The target is 2-iminobutanoate/2-iminopropanoate deaminase, from bacteria: MDAQVVEAPFDWQEQYAISQAHRVGHLVFTSGQAAIAPDGTVVGAGDLRAQIEQTMTNLAAVLEAAGSSLERVFKVTIYVTDMAGFPDIVDMRRRWFKAPWPSDTIVQVAALGLPELLVEIEAVATVDEA
The binder is a nanobody, and this is its starting sequence: QVQLVETGGGLVQPGGSLRLSCTASGFTIENYIMTWYRQAPGKQRELVAVITSRGGHENYTDSVRGRFTISRDNTKNMVYLQMNSLKPEDTAVYYCNVANGKSWGQGTQVTVSS

Predicted structure:
């Protein structure tokens, strides 16, 4: 089963030599999304909740480009630089997802790809059948 | 030619209200996540609100939550931002965009003066 690159909705993926998602059969695998505005700039420095909103907006856009949506996400992996933000992450899950909730992993990491980033989120979702 | 045109800005006193409109042309917004951003002088552009393509989910930055409401009318190809209880810190140029859009329109100026 071949992996197919999802045509990316953002210009900055070439800058970092990544694809935003691949589709494998009926599954979509996204790159980790972060608080990067459409023009490639990091937004919400020092503000985890602002970064969460930009990150989730980006994730939703990548999923929709892949023929999927947040409602079709069944697995999420969340990377934070400070676990003190865990209550904000739970609030994000309630605001952006619905029950039954996706399966989830959250971990604290020493750093993310750019120094201002506080959160990064990747997802696995289903797509509509052909 | 994709265009997004923002209107409805103006000068308002603290506590007042404004309704911003975004008219899309060259594409239909029905299948796109739509957003409002704002940029105050000397600051980075920041995300204000987002609405999903079907209009079933809305999210806001903390500073406007409870005061601003994003909405869409797919039949008119328009997005709106209802702004209530305005504060001086809401003063900015406001822009709408598709969530994945890299091009910005002229925006609409909102000025809240005490």
């Amino acid at each position: 089963m071949d992996a197919q690159v999802v045509e990316a909705p953002f210009d900055w993926q070439e800058q970092y030599a990544i694809s935003q998602a691949h589709r494998v059969g009926h599954l979509v695998f996204t790159s980790g999304q972060a608080a990067i505005a459409p023009d490639g700039t990091v937004v919400g420095a020092g503000d985890l909740r602002a970064q969460i909103e930009q990150t989730m907006t980006n994730l939703a856009a990548v999923l929709e480009a892949a023929g999927s949506s947040l409602e079709r996400v069944f697995k999420v992996t969340i990377y934070v630089t400070d676990m003190a933000g865990f209550p904000d992450i739970v609030d994000m899950r309630r605001r952006w997802f619905k029950a039954p909730w996706p399966s989830d992993t959250i971990v604290q990491v020493a750093a993310l790809g750019l120094p201002e980033l506080l959160v990064e989120i990747e997802a696995v979702a289903t797509v509509d059948e052909a | 030619q994709v265009q997004l045109v923002e209107t409805g800005g103006g000068l308002v006193q603290p506590g007042g209200s404004l309704r911003l409109s975004c008219t899309a042309s060259g594409f239909t917004i029905e299948n796109y996540i739509m957003t409002w951003y704002r940029q105050a002088p000397g600051k980075q552009r920041e995300l204000v609100a987002v609405i999903t393509s079907r209009g079933g989910h809305e999210n806001y930055t903390d500073s406007v939550r409870g005061r601003f409401t994003i909405s869409r009318d797919n039949t008119k190809n328009m997005v709106y931002l209802q702004m209530n209880s305005l504060k001086p810190e809401d003063t900015a140029v406001y822009y709408c965009n598709v969530a994945n859009g890299k091009s910005w329109g002229q925006g609409t100026q909102v000025t809240v003066s005490s």
Residues are numbered sequentially along each chain as shown. Every structure here, and every verdict on binding, is computed; none of it is measured.

Problem: Take Asn31Lys + Ala99Pro, one replacement in CDR1 and one in CDR3. Does this variant represent an improvement in predicted binding to the target?

Solution: Yes, a large predicted improvement, and both replacements are carried forward. Residue 31 only grazes the target's Glu64, as asparagine or as lysine. At 99, alanine makes slight contact with the target's Phe10, Pro38, Thr57 and Ala61, while proline packs firmly against Pro9 and Ala61. Nearby, the binder's Asn100 gains a backbone-to-backbone hydrogen bond with Pro9 but gives up its packing on Phe10. Proline's larger nonpolar surface probably suits this greasy patch, though the two replacements arrive together and the gain cannot be divided between them.

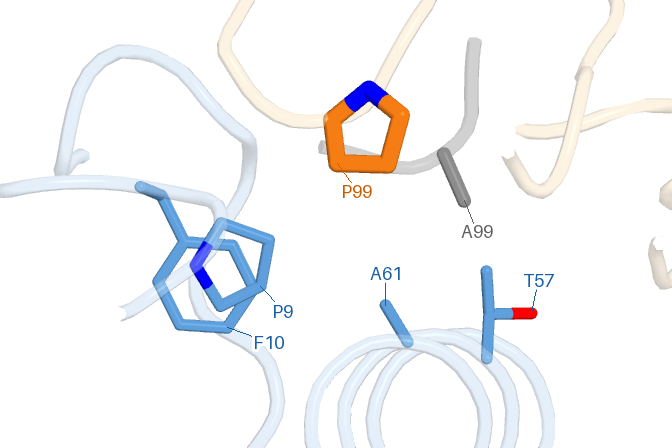
Close-up of Ala99Pro near the target's Pro9, Phe10, Thr57 and Ala61, with the old side chain in gray, the new one in orange and the target's residues in blue. Here and below, any dashes link polar atoms that lie close in one sampled model; the text goes by what most predictions agree on, which may be fewer bonds.

Problem: Now move to CDR2. Tell me whether Thr52Ile + Gly55Arg affects how the binder is predicted to bind the target.

Solution: It seems to: predicted binding weakens, and the parent sequence stays as it is. Thr52 lightly touches the target's Ala60 and Glu64; Ile52 lightly touches Leu70 and Trp96 instead. Arg55 gains a salt bridge with the target's Glu71, but it also sits close to Lys98, another positive charge. Meanwhile the binder's Ser53 loses its backbone hydrogen bond to Glu64. The repulsion and the lost bond may outweigh the new salt bridge, but the step does not separate the two replacements.

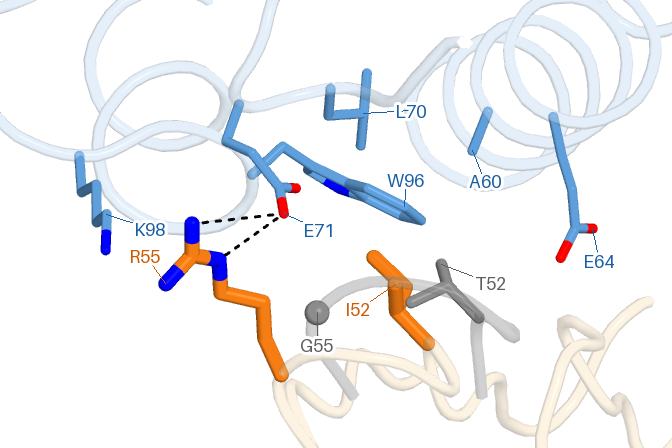
Close-up of Thr52Ile and Gly55Arg with the target's Ala60, Glu64, Leu70, Glu71, Trp96 and Lys98.

Problem: In a hypothetical where the parent sequence acquires Arg54Lys + His57Tyr, both in CDR2, which direction would predicted binding move?

Solution: Downward, most likely, and by a large margin; neither replacement is kept. In the parent sequence, Arg54 packs on the target's Ser69 and forms a salt bridge with Asp128, while His57 just brushes Trp96. The variant gives no reliably placed complex, so there are no new contacts to read. Lysine keeps the positive charge, which makes the bulky tyrosine the likelier culprit, but this step alone cannot prove it.

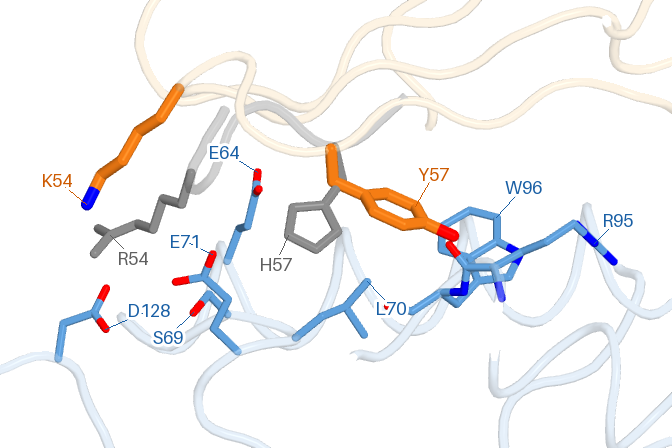
Close-up of Arg54Lys and His57Tyr, the variant laid onto the earlier design's pose, with the target's Ser69, Glu71, Trp96 and Asp128 among the residues drawn.

Problem: Val50 lies in CDR2, and Val50Ile adds a single carbon. Identify the impact of this replacement on the predicted binding strength of the binder.

Solution: Predicted binding strength decreases, and greatly, so valine stays. Yet valine and isoleucine pack on the same two target residues, Thr57 and Trp96. The contacts do not explain the drop. Perhaps there is no room for the extra carbon, but that is only an inference from size.

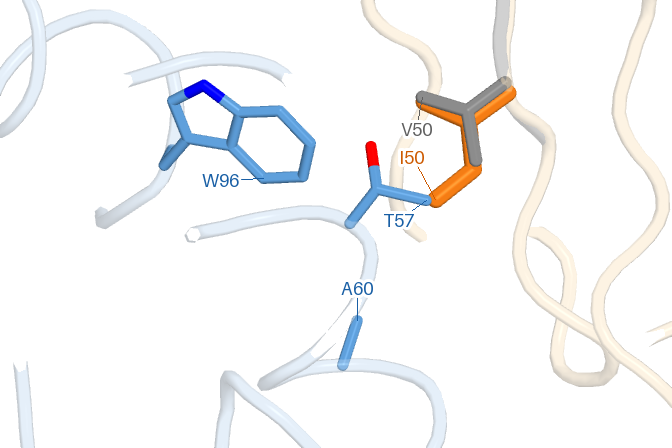
Close-up of Val50Ile with the target's Thr57, Ala60 and Trp96.

Problem: Two CDR2 side chains are cut back to glycine: Thr52Gly + Arg54Gly. Is the predicted binding of the binder to the target lower or higher afterwards?

Solution: Lower, by a wide margin in the prediction, and the parent sequence is unchanged. Thr52 offers only light contact with the target's Ala60 and Glu64. Arg54 contributes more, with its packing on Ser69 and its salt bridge to Asp128. No trustworthy placement emerges for the variant. Glycine has no charge to offer Asp128, which may be much of the loss, although the two replacements are not tested apart.

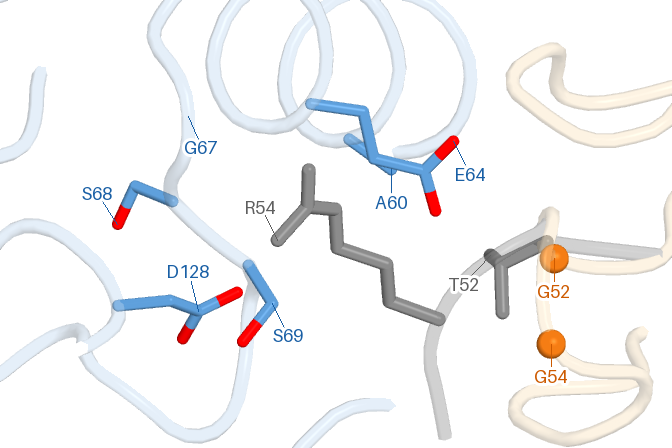
Close-up of Thr52Gly and Arg54Gly, the variant laid onto the earlier design's pose, with the target's Ala60, Glu64, Ser69 and Asp128 among the residues drawn.

Problem: Return to CDR3, where the parent sequence now has proline at 99. Does the Pro99Ile variant represent an improvement in predicted binding?

Solution: No, a severe predicted regression, and proline remains. Pro99 packs on the target's Pro9 and Ala61; with isoleucine, the model cannot settle on a dependable complex. Isoleucine is nonpolar too, so greasiness alone does not seem to be enough here. The difference in shape probably matters.

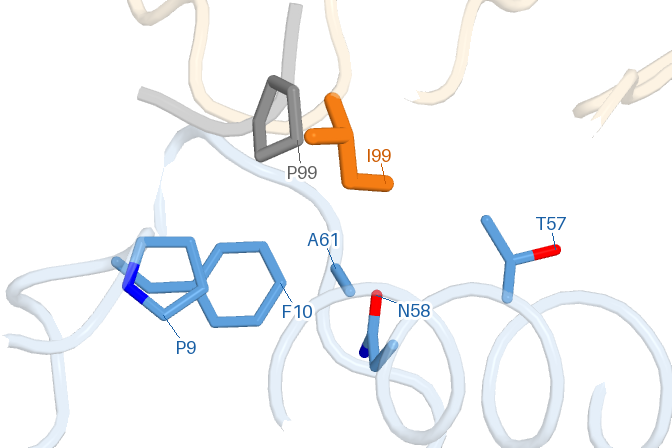
Close-up of Pro99Ile with the target's Pro9, Phe10, Thr57, Asn58 and Ala61.

Problem: Consider Ile33Met + Ser53Gly, the first in CDR1 and the second in CDR2. Tell me whether this pair affects how the binder is predicted to bind.

Solution: It seems to: predicted binding weakens severely, and the pair is dropped. Ile33 packs on the target's Ala60, Ala61 and Glu64, and Ser53 hydrogen-bonds to Glu64 through both its backbone and its side chain. The variant yields no pose worth trusting. Methionine is longer than isoleucine and may fit poorly, while glycine removes a polar side chain; this step cannot say which matters more.

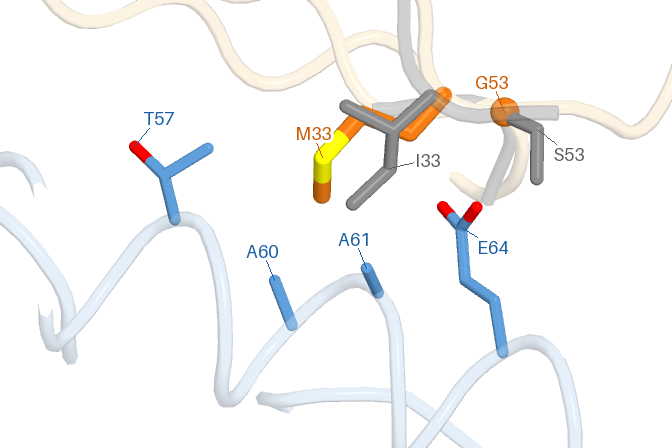
Close-up of Ile33Met and Ser53Gly with the target's Thr57, Ala60, Ala61 and Glu64.

Problem: In a hypothetical where the parent sequence acquires Arg54Lys alone, which direction would predicted binding move?

Solution: Probably nowhere; the prediction stays flat, and arginine is retained. Lys54 repeats what Arg54 does, packing on the target's Ser69 and forming the salt bridge with Asp128. A positive charge appears to be what counts. This also deepens the suspicion that His57Tyr, or its combination with lysine, causes the earlier failure.

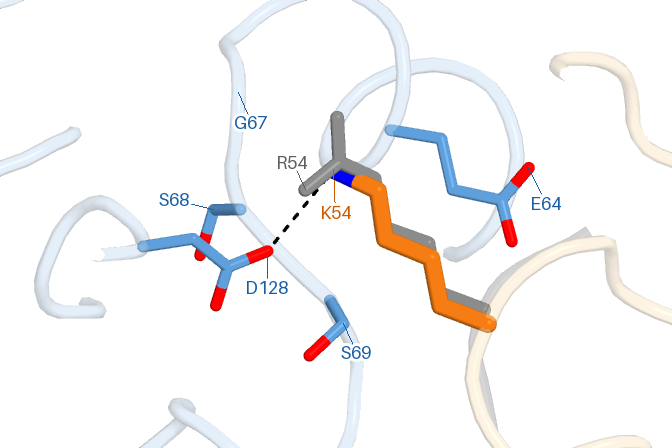
Close-up of Arg54Lys with the target's Glu64, Gly67, Ser68, Ser69 and Asp128.

Problem: Identify the impact of Ile33Val, a slight trimming in CDR1, on the predicted binding strength of this binder.

Solution: Predicted binding strength is essentially unaffected, and isoleucine stays for now. Both side chains pack on the target's Ala60, Ala61 and Glu64. They are nonpolar, branched and close in size, so this surface probably accepts either one.

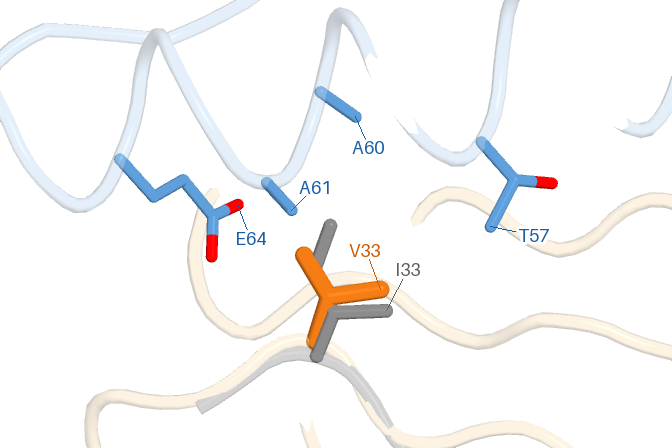
Close-up of Ile33Val with the target's Thr57, Ala60, Ala61 and Glu64.

Problem: Ser53 in CDR2 is small; Ser53Arg makes it long and positively charged. Is predicted binding lower or higher after this replacement?

Solution: Lower, according to the prediction, so serine is kept. The backbone hydrogen bond to the target's Glu64 survives, but the side chain's own hydrogen bond is replaced by packing on that same residue. Arginine and glutamate carry opposite charges, yet no salt bridge appears. The added bulk may cost more than the contact returns.

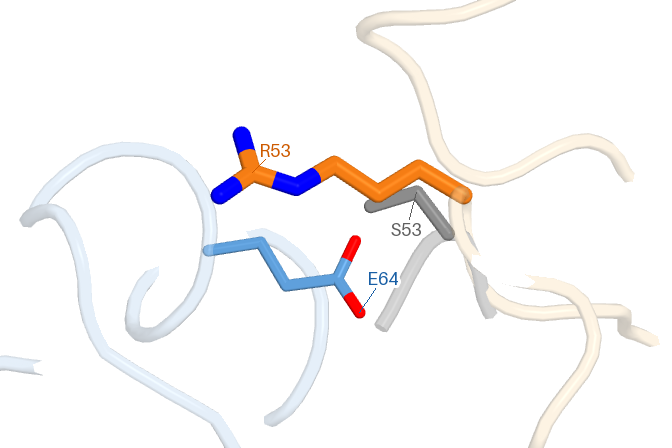
Close-up of Ser53Arg with the target's Glu64.

Problem: Asn59 sits in CDR2, and Asn59Asp gives it a negative charge. Does this variant represent an improvement in predicted binding?

Solution: No; predicted binding is neither better nor worse, and asparagine stays. Asn59 hydrogen-bonds to the target's Arg95 and packs on Trp96. Asp59 keeps the packing, forms a salt bridge with Arg95 and hydrogen-bonds to Trp96, but it also comes close to the target's Glu53, a like charge. Attraction and repulsion may roughly cancel.

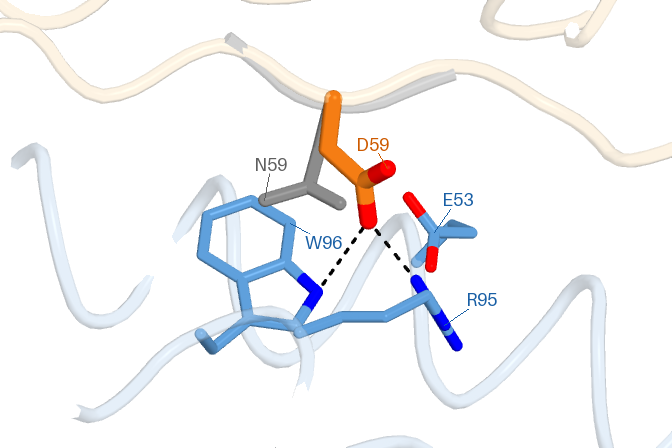
Close-up of Asn59Asp with the target's Glu53, Arg95 and Trp96.

Problem: Position 57 in CDR2 returns, this time as His57Leu. Tell me whether it affects how the binder is predicted to bind the target.

Solution: It seems to: predicted binding improves, and leucine joins the parent sequence. His57 scarcely meets the target's Trp96, whereas Leu57 packs against it. Ile33 loses its packing on Ala60, but the trade looks favorable. A nonpolar side chain probably suits the broad, greasy face of tryptophan better than histidine does.

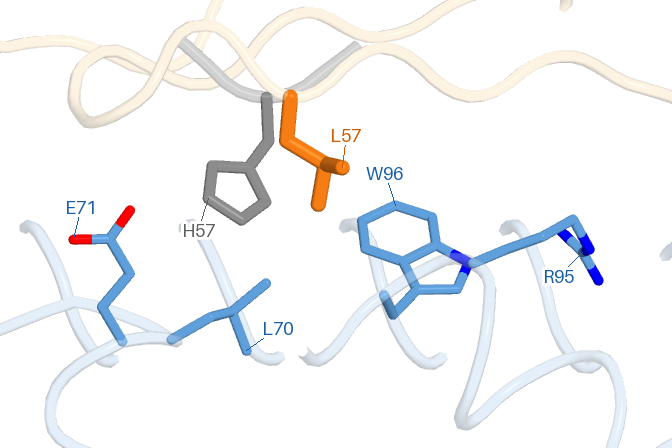
Close-up of His57Leu with the target's Leu70, Glu71, Arg95 and Trp96.

Problem: In a hypothetical where the parent sequence, now with Leu57, acquires Ile33Val + Ser53Gly, which direction would predicted binding move?

Solution: Upward, most likely, and both replacements are carried forward. Val33 packs on the target's Ala60 and Ala61, where Ile33 packs on Ala61 and Glu64; either way its backbone hydrogen-bonds to Glu64. Gly53 loses the side-chain hydrogen bond to Glu64 but keeps the backbone one. Ile33Val alone is neutral before Leu57 arrives, so the gain may come from glycine or from the combination. Glycine's presence here also suggests that methionine is the problem in the earlier failed pair.

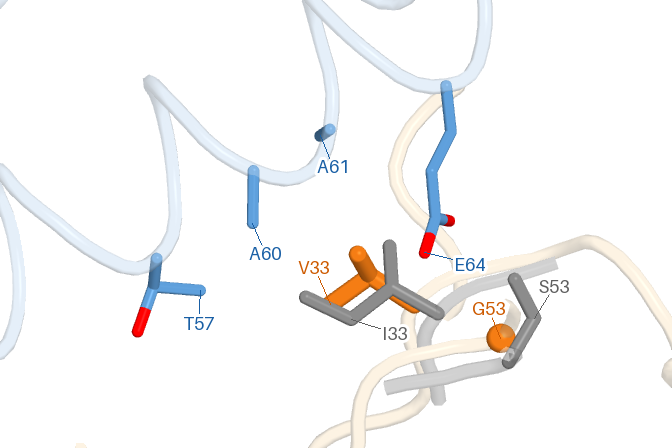
Close-up of Ile33Val and Ser53Gly with the target's Thr57, Ala60, Ala61 and Glu64.

Problem: Gly101 lies in CDR3. Identify the impact of Gly101Leu on the predicted binding strength of this binder.

Solution: Predicted binding strength increases, and leucine is kept. Curiously, neither glycine nor leucine holds a steady contact with the target. The changes lie elsewhere: Tyr32 gains a backbone hydrogen bond to the target's Glu64 and Gln44 gains one to Thr41, while Gly53 and Arg54 lose backbone hydrogen bonds to Glu64. These mixed shifts do not clearly explain the gain.

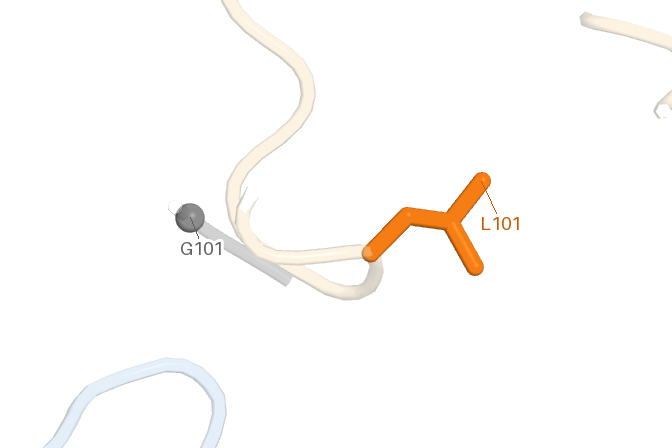
Close-up of Gly101Leu, the old binder laid onto the new pose, with no target residue close enough to be drawn.

Problem: Asn59Asp comes back with a CDR3 partner, as Asn59Asp + Asn100Tyr. Is predicted binding lower or higher after the pair?

Solution: Lower, in the prediction, and the parent sequence stands. Asn100 hydrogen-bonds to the target's Glu64 and to the backbone of Ala61. Tyr100 instead hydrogen-bonds to Arg23 and packs on Ala65, Ala66 and Gly67, and the whole pose differs. Asp59 leaves Arg95 and Trp96 for Pro38 and Gln54. Since Asn59Asp alone is neutral in an earlier parent sequence, the large tyrosine is the likelier cause, though not a proven one.

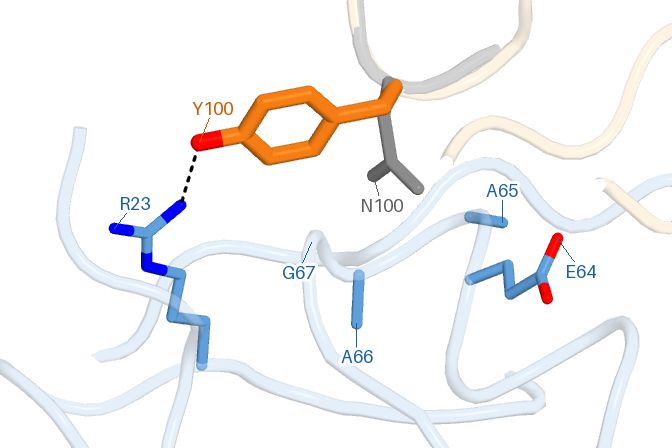
Close-up of Asn100Tyr, the old binder laid onto the new pose, with the target's Arg23, Glu64, Ala65, Ala66 and Gly67.

The best design overall is therefore the parent sequence as it stands after Gly101Leu. It carries Asn31Lys, Ile33Val, Ser53Gly, His57Leu, Ala99Pro and Gly101Leu, and is predicted to bind far better than the start: QVQLVETGGGLVQPGGSLRLSCTASGFTIEKYVMTWYRQAPGKQRELVAVITGRGGLENYTDSVRGRFTISRDNTKNMVYLQMNSLKPEDTAVYYCNVPNLKSWGQGTQVTVSS

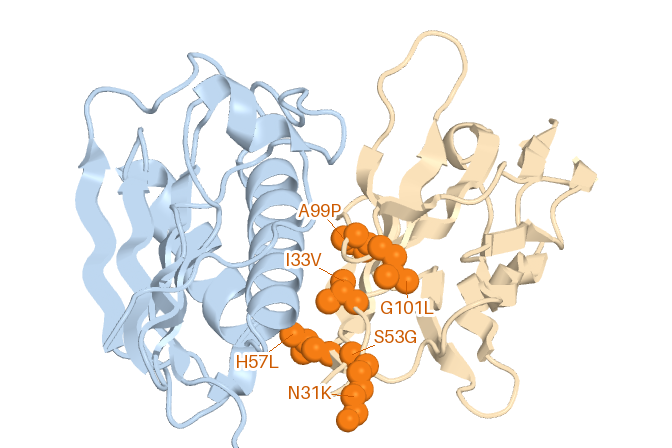
The whole final complex, target in pale blue and binder in pale orange, with the side chains that differ from the start shown as orange spheres.

What, then, does this target want from a binder? The predictions favor compact, nonpolar side chains over its Ala60, Thr57 and Trp96: valine at 50, valine or isoleucine at 33, and leucine at 57. They favor proline at 99, against Ala61, and disfavor isoleucine there. Position 53 should stay small, as serine or glycine. Position 54 wants a positive charge for Asp128, and arginine and lysine serve equally well. Asparagine at 100 suits Glu64 and Ala61, and asparagine at 59 suits Arg95, where aspartate alone does no better.

Two further salt bridges, from the binder's Asp62 to Arg49 and from its Lys102 to Asp11, look worth keeping, though no step tests them. What should be avoided is extra bulk at 50 and 53, and probably also methionine at 33, tyrosine at 57 and tyrosine at 100, which are tried only in pairs. New charge needs care as well: arginine at 55 finds a partner in Glu71, yet the pair containing it is predicted to bind less well. Leucine at 101 helps in the prediction for reasons the contacts leave open.